# Substitutions in a minibinder against an Algimonas GCN5 N-acetyltransferase

Target, the N-acetyltransferase GCN5 from Algimonas: MTPRLLTPDDAEVMAVIHAACFDKPWPALDMTVHVARDLCLGIGAPLMSFAILRRSDIDAEILTVATDPRKRGQGLAGRVLRTAEAQFRVAGLRNIFLEVAEDNVSARTLYKRLGFVPIGRRPGYYARPQGRIAAITYSLEL

Starting minibinder, 87 residues: MARRKFRPYLYMVTDEEGNYVVRALGYDGRREVKLSVRFESERVANDFLDEFKGREFDSSEDAREAFERWIEEHGVDTEVEVEIKER

In silico complex, binder last:
Amino acid sequence: MTPRLLTPDDAEVMAVIHAACFDKPWPALDMTVHVARDLCLGIGAPLMSFAILRRSDIDAEILTVATDPRKRGQGLAGRVLRTAEAQFRVAGLRNIFLEVAEDNVSARTLYKRLGFVPIGRRPGYYARPQGRIAAITYSLEL
Amino acid sequence: MARRKFRPYLYMVTDEEGNYVVRALGYDGRREVKLSVRFESERVANDFLDEFKGREFDSSEDAREAFERWIEEHGVDTEVEVEIKER
Repeated sequence: MTPRLLTPDDAEVMAVIHAACFDKPWPALDMTVHVARDLCLGIGAPLMSFAILRRSDIDAEILTVATDPRKRGQGLAGRVLRTAEAQFRVAGLRNIFLEVAEDNVSARTLYKRLGFVPIGRRPGYYARPQGRIAAITYSLEL
Repeated sequence: MARRKFRPYLYMVTDEEGNYVVRALGYDGRREVKLSVRFESERVANDFLDEFKGREFDSSEDAREAFERWIEEHGVDTEVEVEIKER
């Protein structure tokens, strides 16, 4: 199964998956805006995993990555992100950046496996019911 | 195109003295430009980063001037440091 460009028809499922993954999920209307403005890649029919990436002429940022919890452990997010990386290399981009919660062990493990390196940390950036959590900034040189 | 904007990526580090350094990394033409602003206060550093995250400027000099204006307006005793590399 090969990653595919998402369309407005995917926005509702994107929002459902995102809500299963995040405390402050993005609604379907926001997903429709992202599909129109950003690179949205996903895998599965029905959708199982997706990423939203925003690019400029020379770099990109991962805005979110989400995988249906029932489909985790199959390397789906990694395949989506490797597809985006390959496209950006062909296009001549220099870097991919992201921010991730320090306590998001699974996402950080994925990013390290894909070759991302930590470049920064914002102490207390994310509010949680149990206190504040740092954001870690990662970069991948292309 | 010929009118490419400077759209830096902002992130934060801690220096050896425990200061909070906000960095804005971007390209002005073929040159990599890194702007750095050092803060003693985590909250002020976060306010600065949040103000400028995602911002677009006509040039790296315009970004520098915007950072300097914010610093002055908020009474912060710091400066904008500039590093330029050809890539």

The site lay mostly across target strands. The binder's first strand paired with one through a backbone hydrogen bond from Met12 to target Arg121, while binder Tyr9 and Tyr11 covered target Glu61, Phe97, Ile119 and Thr137. On one side, the binder's second strand reached target Ile58 and Arg94; on the other, its first helix met target Arg122 and Pro123.

All structures and binding changes here were computed, with nothing measured at the bench. Each candidate carried substitutions in the best binder so far, called the parent.

## p.Leu10Met and p.Asp50Ile

Together, p.Leu10Met and p.Asp50Ile were predicted to be severely damaging, and no reliable complex emerged. Binder Leu10, in the first strand, had made no steady contact, but Asp50 in the first helix had formed a salt bridge with target Arg122. Isoleucine cannot balance that charge, making it the likelier culprit.

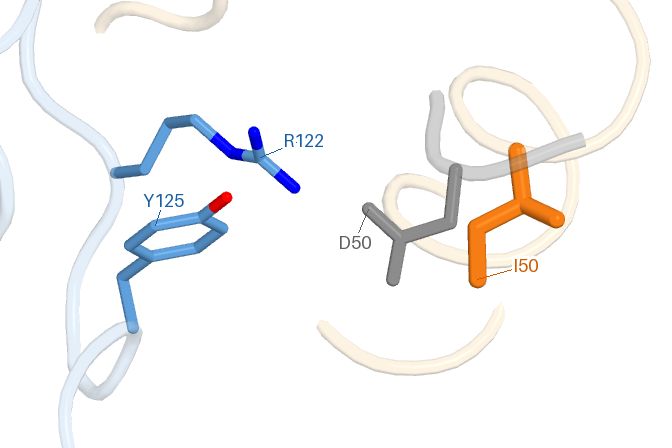
The p.Asp50Ile site, with the old side chain gray, the new one orange, and target Arg122 and Tyr125 blue. These views use one predicted model apiece and draw its polar contacts as dashes; only those that persist from model to model count as bonds in the text.

## p.Arg4Val, p.Arg7Lys and p.Glu42Phe

With p.Arg4Val, p.Arg7Lys and p.Glu42Phe, predicted binding was greatly reduced. In the binder's N-terminal loop, Arg4 had rested against target Asp57 and Arg7 had grazed target Ser56; helical Glu42 had met target Pro123. Valine removed a positive charge beside an acid, but the candidate could not be placed confidently and the cause remained unclear.

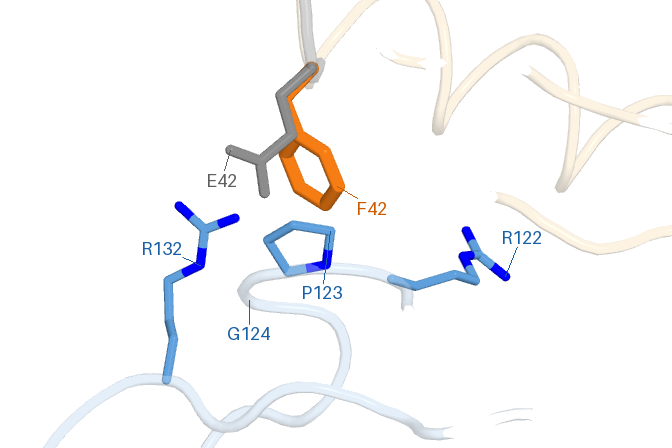
The p.Glu42Phe substitution overlaid on the parent's pose, near target Arg122, Pro123 and Gly124.

## p.Tyr9Trp, p.Asn46Phe and p.Arg87Glu

The combination of p.Tyr9Trp, p.Asn46Phe and p.Arg87Glu was predicted to be highly damaging, leaving the binding mode uncertain. Tryptophan may have crowded the space binder Tyr9 filled over target Glu61, Phe97 and Thr137, and phenylalanine could not reproduce binder Asn46's hydrogen bond to target Arg122. Any benefit from reversing the binder's C-terminal charge near target Arg94 was insufficient.

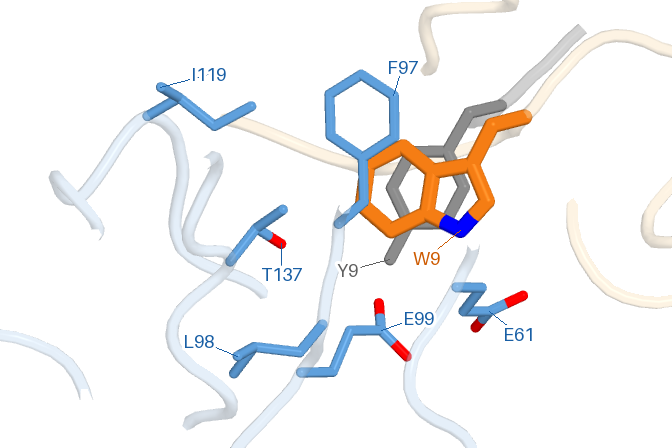
The p.Tyr9Trp substitution beside target Glu61, Phe97 and Thr137.

## p.Met12Glu, p.Tyr27Trp and p.Lys53Tyr

After p.Met12Glu, p.Tyr27Trp and p.Lys53Tyr, predicted binding was sharply reduced, with no trustworthy pose. Binder Met12 had lain against target Arg122, Tyr27 had covered target Ile58 and Arg94, and Lys53 had paired with target Glu99. A charge on the pairing strand, a bulkier ring and a forfeited salt bridge were all plausible liabilities.

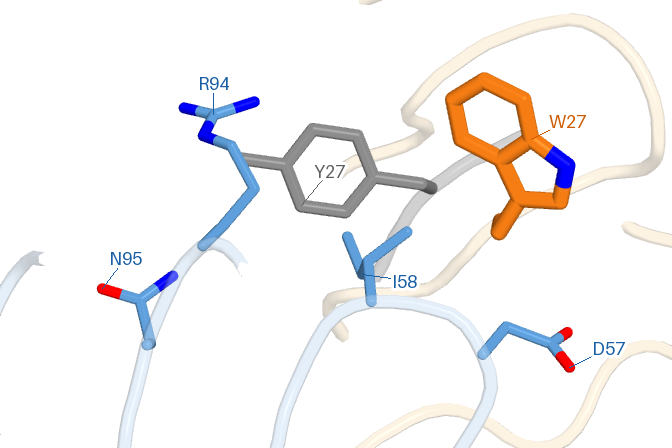
The p.Tyr27Trp substitution near target Ile58 and Arg94.

## p.Arg30Asp, p.Ser41Asp and p.Glu42Ser

Jointly, p.Arg30Asp, p.Ser41Asp and p.Glu42Ser were predicted to be advantageous, and this candidate became the parent. Binder loop positions 30 and 41 made no steady contact before or after, and Ser42 gave up the glutamate's contact with target Pro123.

The gains lay elsewhere: binder Tyr20 settled against that proline, Asn46 hydrogen-bonded to its backbone, and Arg4 reached target Ile58, although binder Leu25 eased off target Phe97. The benefit may therefore have been indirect, and no single substitution could be credited.

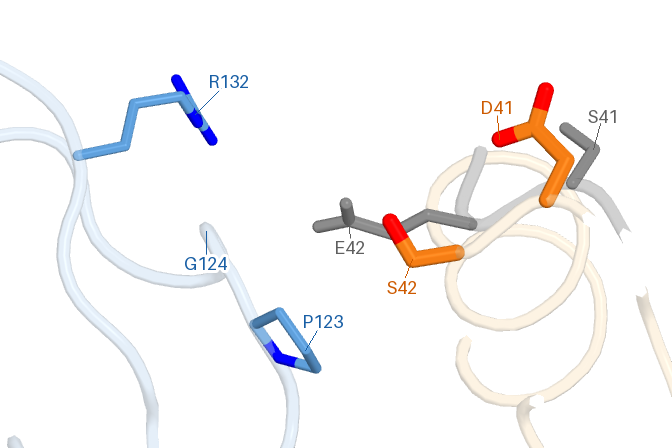
The p.Glu42Ser and p.Ser41Asp substitutions with target Pro123, Gly124 and Arg132.

## p.Leu25Ile, p.Asn46Glu and p.Asp50Tyr

Introducing p.Leu25Ile, p.Asn46Glu and p.Asp50Tyr reduced predicted binding. Binder Ile25, like the leucine, only brushed target Phe97. Binder Glu46 formed a salt bridge with target Arg122 but lost the hydrogen bond to target Pro123, Tyr50 made no steady contact, and Tyr9 left target Thr137. An acid one helical turn away apparently could not make up for these losses.

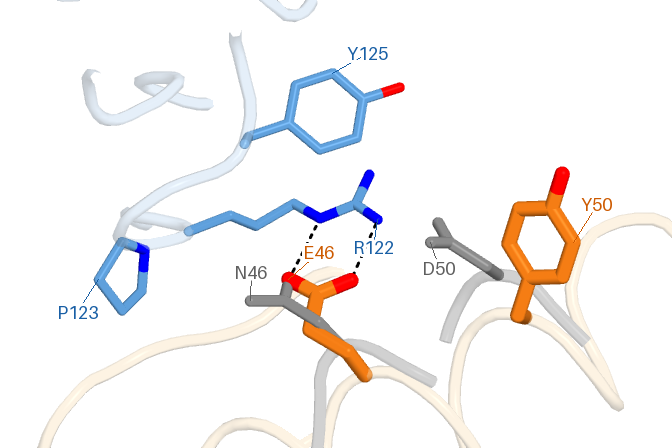
The p.Asn46Glu and p.Asp50Tyr substitutions around target Arg122, Pro123 and Tyr125.

## p.Tyr9Phe, p.Leu49Phe and p.Asp62Glu

The set p.Tyr9Phe, p.Leu49Phe and p.Asp62Glu was predicted to be damaging. The contacts did not show why: binder Phe9 kept the tyrosine's partners, Phe49 still lay against target Arg122, and position 62 in the second helix stayed outside the interface. The missing hydroxyl or the extra bulk at 49 may have mattered.

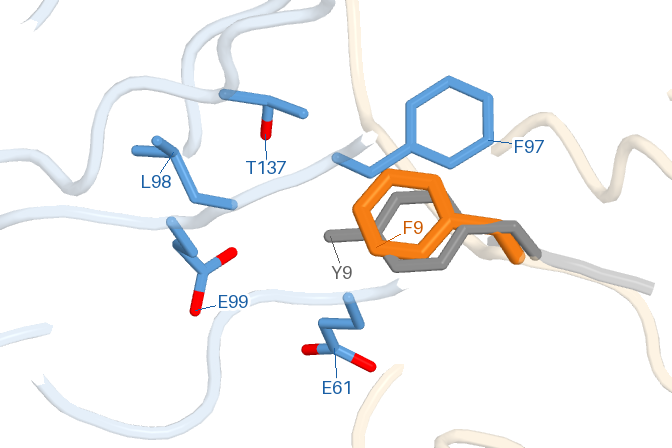
The p.Tyr9Phe substitution over target Glu61, Phe97 and Thr137.

## p.Arg4Phe, p.Tyr11Asn and p.Asp50Tyr

For p.Arg4Phe, p.Tyr11Asn and p.Asp50Tyr, predicted binding was drastically reduced, and no convincing complex formed. Asparagine offered much less surface than binder Tyr11 had spread over target Ile119 and Thr137. The binder also lost charges complementary to target Asp57 and Arg122, so several regions probably suffered at once.

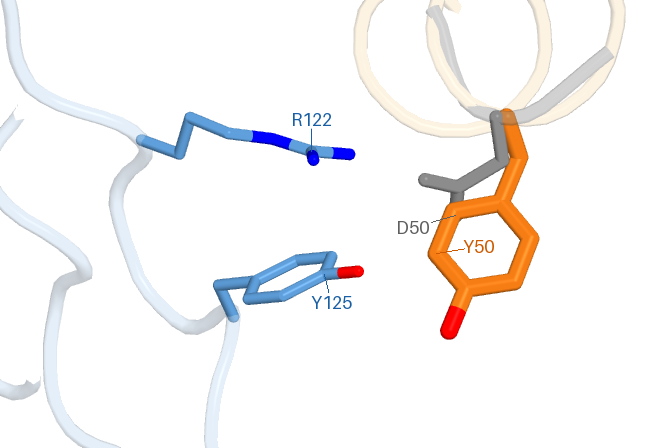
The p.Asp50Tyr substitution overlaid on the parent's pose, with target Arg122 and Tyr125.

## p.Arg7Ile, p.Tyr20Ile and p.Leu49Met

Combining p.Arg7Ile, p.Tyr20Ile and p.Leu49Met was predicted to be damaging. Binder Met49 stayed against target Arg122, and Ile7 lost only a glancing contact with target Ser56. Ile20, in the binder's second strand, no longer reached target Pro123, and Asn46's bond to that proline's backbone disappeared. Uncovering the proline plausibly outweighed binder Leu25's return to target Phe97.

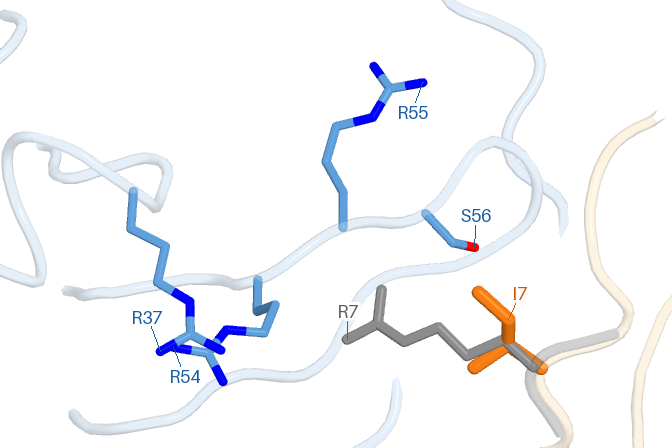
The p.Arg7Ile substitution near target Arg54, Arg55 and Ser56.

## p.Asp50Leu and p.Arg87Leu

The pair p.Asp50Leu and p.Arg87Leu greatly reduced predicted binding. This was despite new contacts from binder Leu87, Leu25 and Tyr27 to target Arg94, Phe97 and Asn95, respectively. Binder Leu50 gave up the salt bridge to target Arg122, and Asn46 lost its bond to target Pro123, again suggesting that polar pairing here was hard to replace.

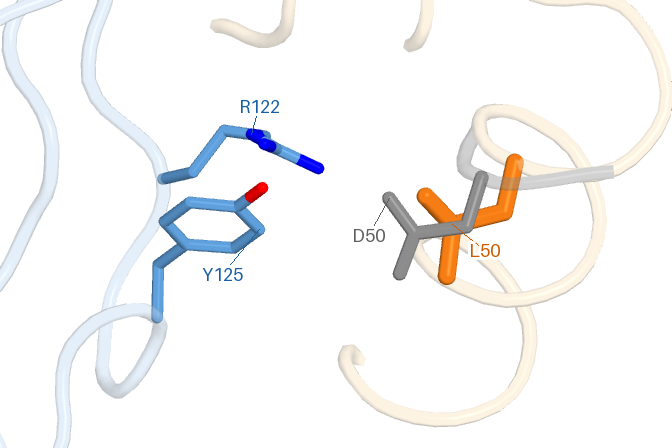
The p.Asp50Leu substitution with target Arg122 and Tyr125.

## p.Arg7Trp and p.Val13Ala

A candidate with p.Arg7Trp and p.Val13Ala had reduced predicted binding. Binder Trp7 leaned on target Ser56, but Arg4 came away from target Asp57 and Ile58, perhaps because the large ring repositioned the loop. Binder Ala13, like the valine, merely skimmed target Ile119 and Gly120.

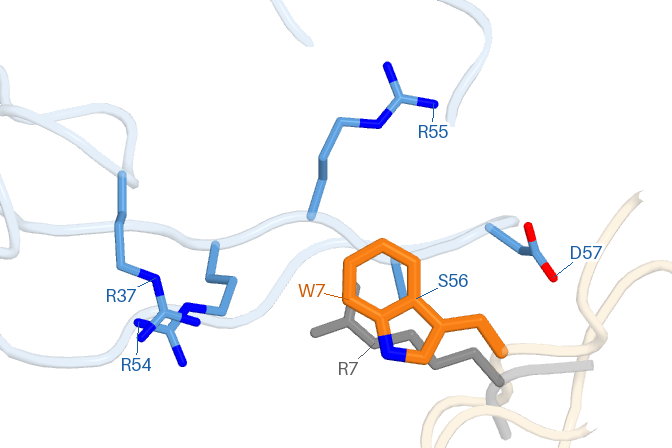
The p.Arg7Trp substitution beside target Arg55, Ser56 and Asp57.

## p.Arg7Leu, p.Tyr11Lys and p.Leu49Ser

Taken together, p.Arg7Leu, p.Tyr11Lys and p.Leu49Ser were predicted to be severely damaging, and the binder shifted. Its Lys11 met target Phe97 instead of Ile119 and Thr137, while Ser49 exchanged packing for a hydrogen bond to target Arg122. Binder Leu7 and Tyr27 gained backbone hydrogen bonds with target Asp57 as Arg4 let go. These new bonds apparently did not repay the lost nonpolar packing.

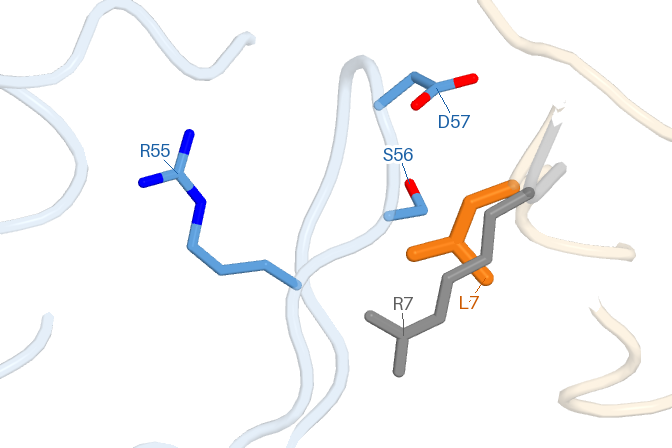
The p.Arg7Leu substitution near target Arg55, Ser56 and Asp57, with the parent overlaid on the new pose.

## p.Arg7Leu, p.Tyr9Glu and p.Tyr11Glu

With p.Arg7Leu, p.Tyr9Glu and p.Tyr11Glu, predicted binding was heavily reduced and the pose was unreliable. Beyond the loop change, both first-strand tyrosines became carboxylates. These would be costly to bury against target Phe97 and Ile119, and binder Glu9 could also repel target Glu61.

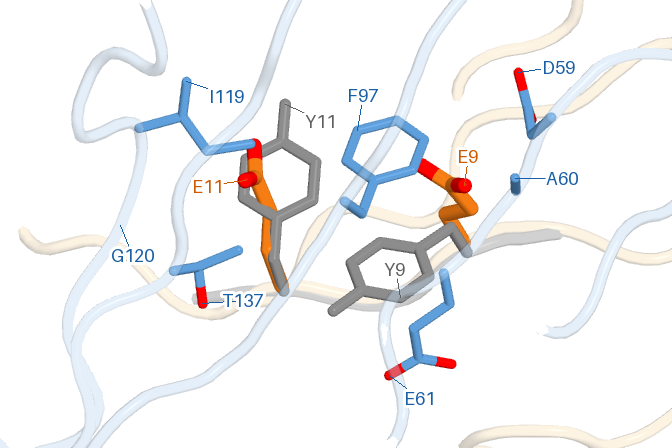
The p.Tyr9Glu and p.Tyr11Glu substitutions overlaid on the parent's pose, facing target Glu61, Phe97, Ile119 and Thr137.

## p.Arg4His, p.Val13Ile and p.Leu49Ile

The substitutions p.Arg4His, p.Val13Ile and p.Leu49Ile were predicted to be tolerated, and the parent was kept. Binder His4 lost contact with target Asp57 and Ile58, suggesting that the arginine was dispensable. Binder Ile13 still only grazed target Ile119 and Gly120, and Ile49 preserved aliphatic packing against target Arg122.

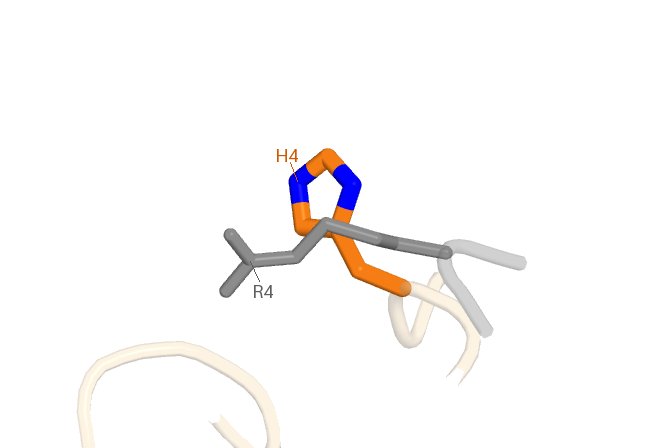
The p.Arg4His substitution, with the parent overlaid on the new pose and no target residue near enough to draw.

## p.Leu49Phe, p.Glu68Arg and p.Ile71Leu

Making p.Leu49Phe, p.Glu68Arg and p.Ile71Leu reduced predicted binding. Binder positions 68 and 71, in the second helix, had no steady target contact in either form, and Phe49 remained against target Arg122. The contacts offered no explanation.

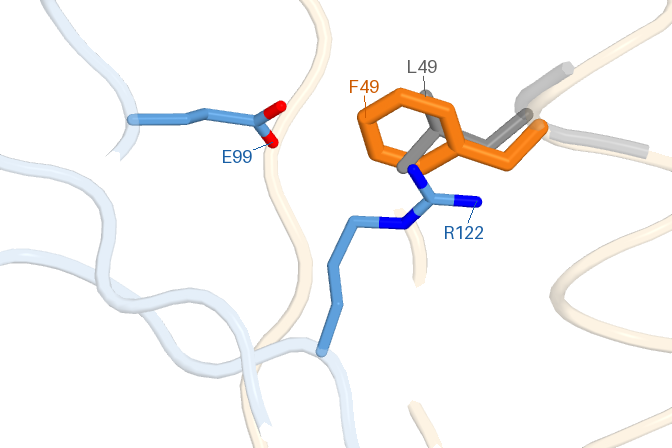
The p.Leu49Phe substitution with target Glu99 and Arg122.

## p.Asp30Asn, p.Leu49Phe and p.Ala66Glu

As a group, p.Asp30Asn, p.Leu49Phe and p.Ala66Glu were predicted to be damaging. Binder positions 30 and 66 stayed out of steady contact, while Phe49 again met target Arg122. Its recurrence in poorer candidates suggested that a ring fitted less well than leucine or isoleucine, although it was never tested alone.

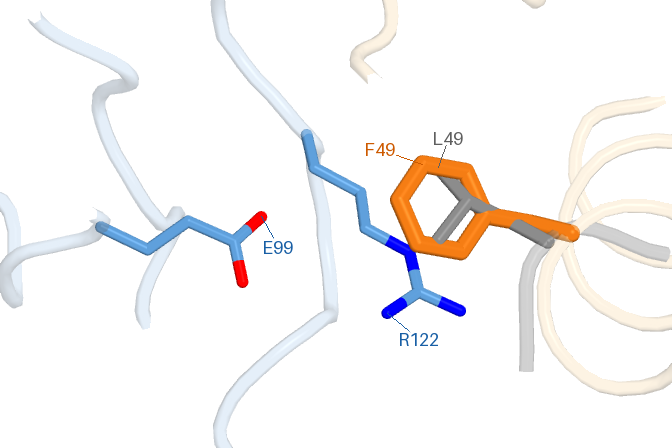
Target Glu99 and Arg122 beside the p.Leu49Phe substitution.

## p.Thr14Val and p.Ser42Glu

With p.Thr14Val and p.Ser42Glu, predicted binding was improved, and both were carried forward. In the binder's first strand, Thr14 had made no steady contact; valine, with a methyl replacing the hydroxyl, nestled against target Pro123. The restored Glu42 only brushed target Pro123 and Gly124, so valine seemed the likelier contributor.

Elsewhere, binder Asp30 formed a salt bridge with target Arg94 and Leu25 regained target Phe97. Binder Arg4, Tyr9 and Asn46 lost contacts with target Ile58, Thr137 and Pro123, respectively.

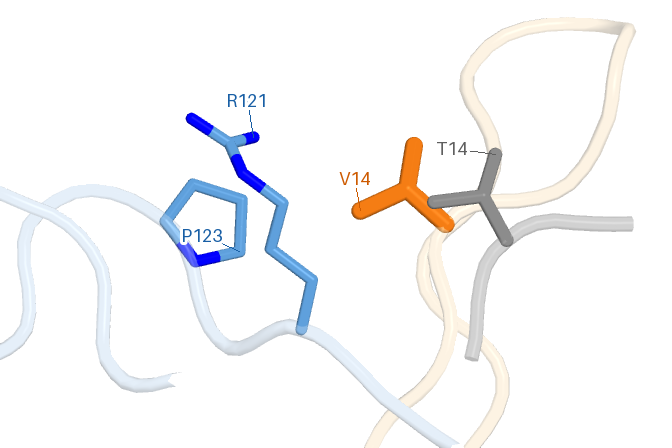
The p.Thr14Val substitution near target Arg121 and Pro123.

## p.Tyr20Phe, p.Asp30Met and p.Glu42Leu

Adding p.Tyr20Phe, p.Asp30Met and p.Glu42Leu was predicted to be advantageous, and all were kept. Binder Phe20 stayed on target Pro123, and Leu42 now packed there too. With Val14, they gave the proline ring a nonpolar surround, which plausibly outweighed losing the salt bridge to target Arg94; binder Met30 made no steady contact.

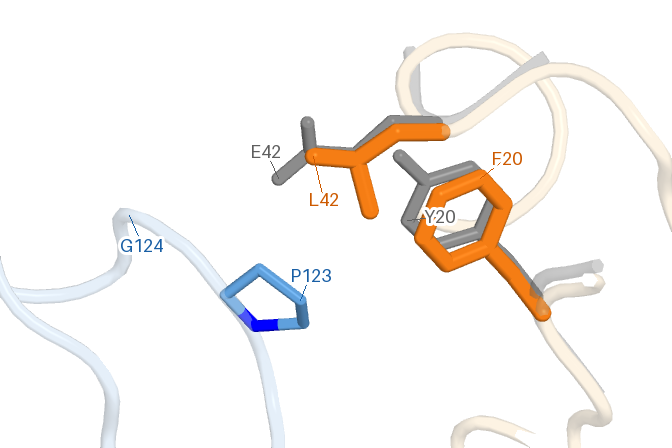
The p.Tyr20Phe and p.Glu42Leu substitutions beside target Pro123 and Gly124.

## The resulting design

This last candidate was the best overall, with predicted binding far improved over the start. Its net substitutions were p.Thr14Val, p.Tyr20Phe, p.Arg30Met, p.Ser41Asp and p.Glu42Leu.

Final sequence: MARRKFRPYLYMVVDEEGNFVVRALGYDGMREVKLSVRFEDLRVANDFLDEFKGREFDSSEDAREAFERWIEEHGVDTEVEVEIKER

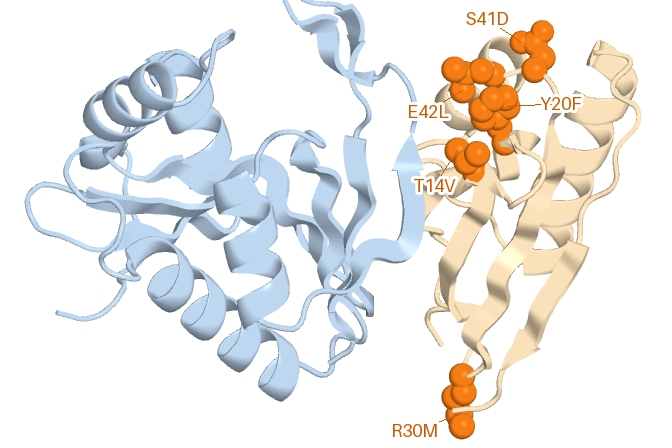
The final complex, with the target pale blue, the binder pale orange, and side chains that differ from the start as orange spheres.

## What this target wanted from a binder

The predictions favored a binder strand paired through Met12's backbone to target Arg121, with tyrosines at binder positions 9 and 11 covering target Phe97 and Ile119. Binder Leu25 and Tyr27 extended that packing. Candidates with charged or small polar residues at 9 or 11 fared very poorly.

Around target Arg122, they favored binder Asp50 for the salt bridge, Asn46 for hydrogen bonding, and leucine or isoleucine at 49. Every candidate lacking Asp50 or carrying Phe49 had reduced predicted binding.

Around target Pro123, they favored nonpolar side chains: binder Val14, Phe20 and Leu42. Every predicted improvement added packing on this proline, whereas new contacts from binder positions 7 and 87 never rescued a candidate. Because substitutions always came in groups, these preferences remained inferences, but they pointed toward keeping the tyrosines, satisfying the target's arginine and enclosing its proline.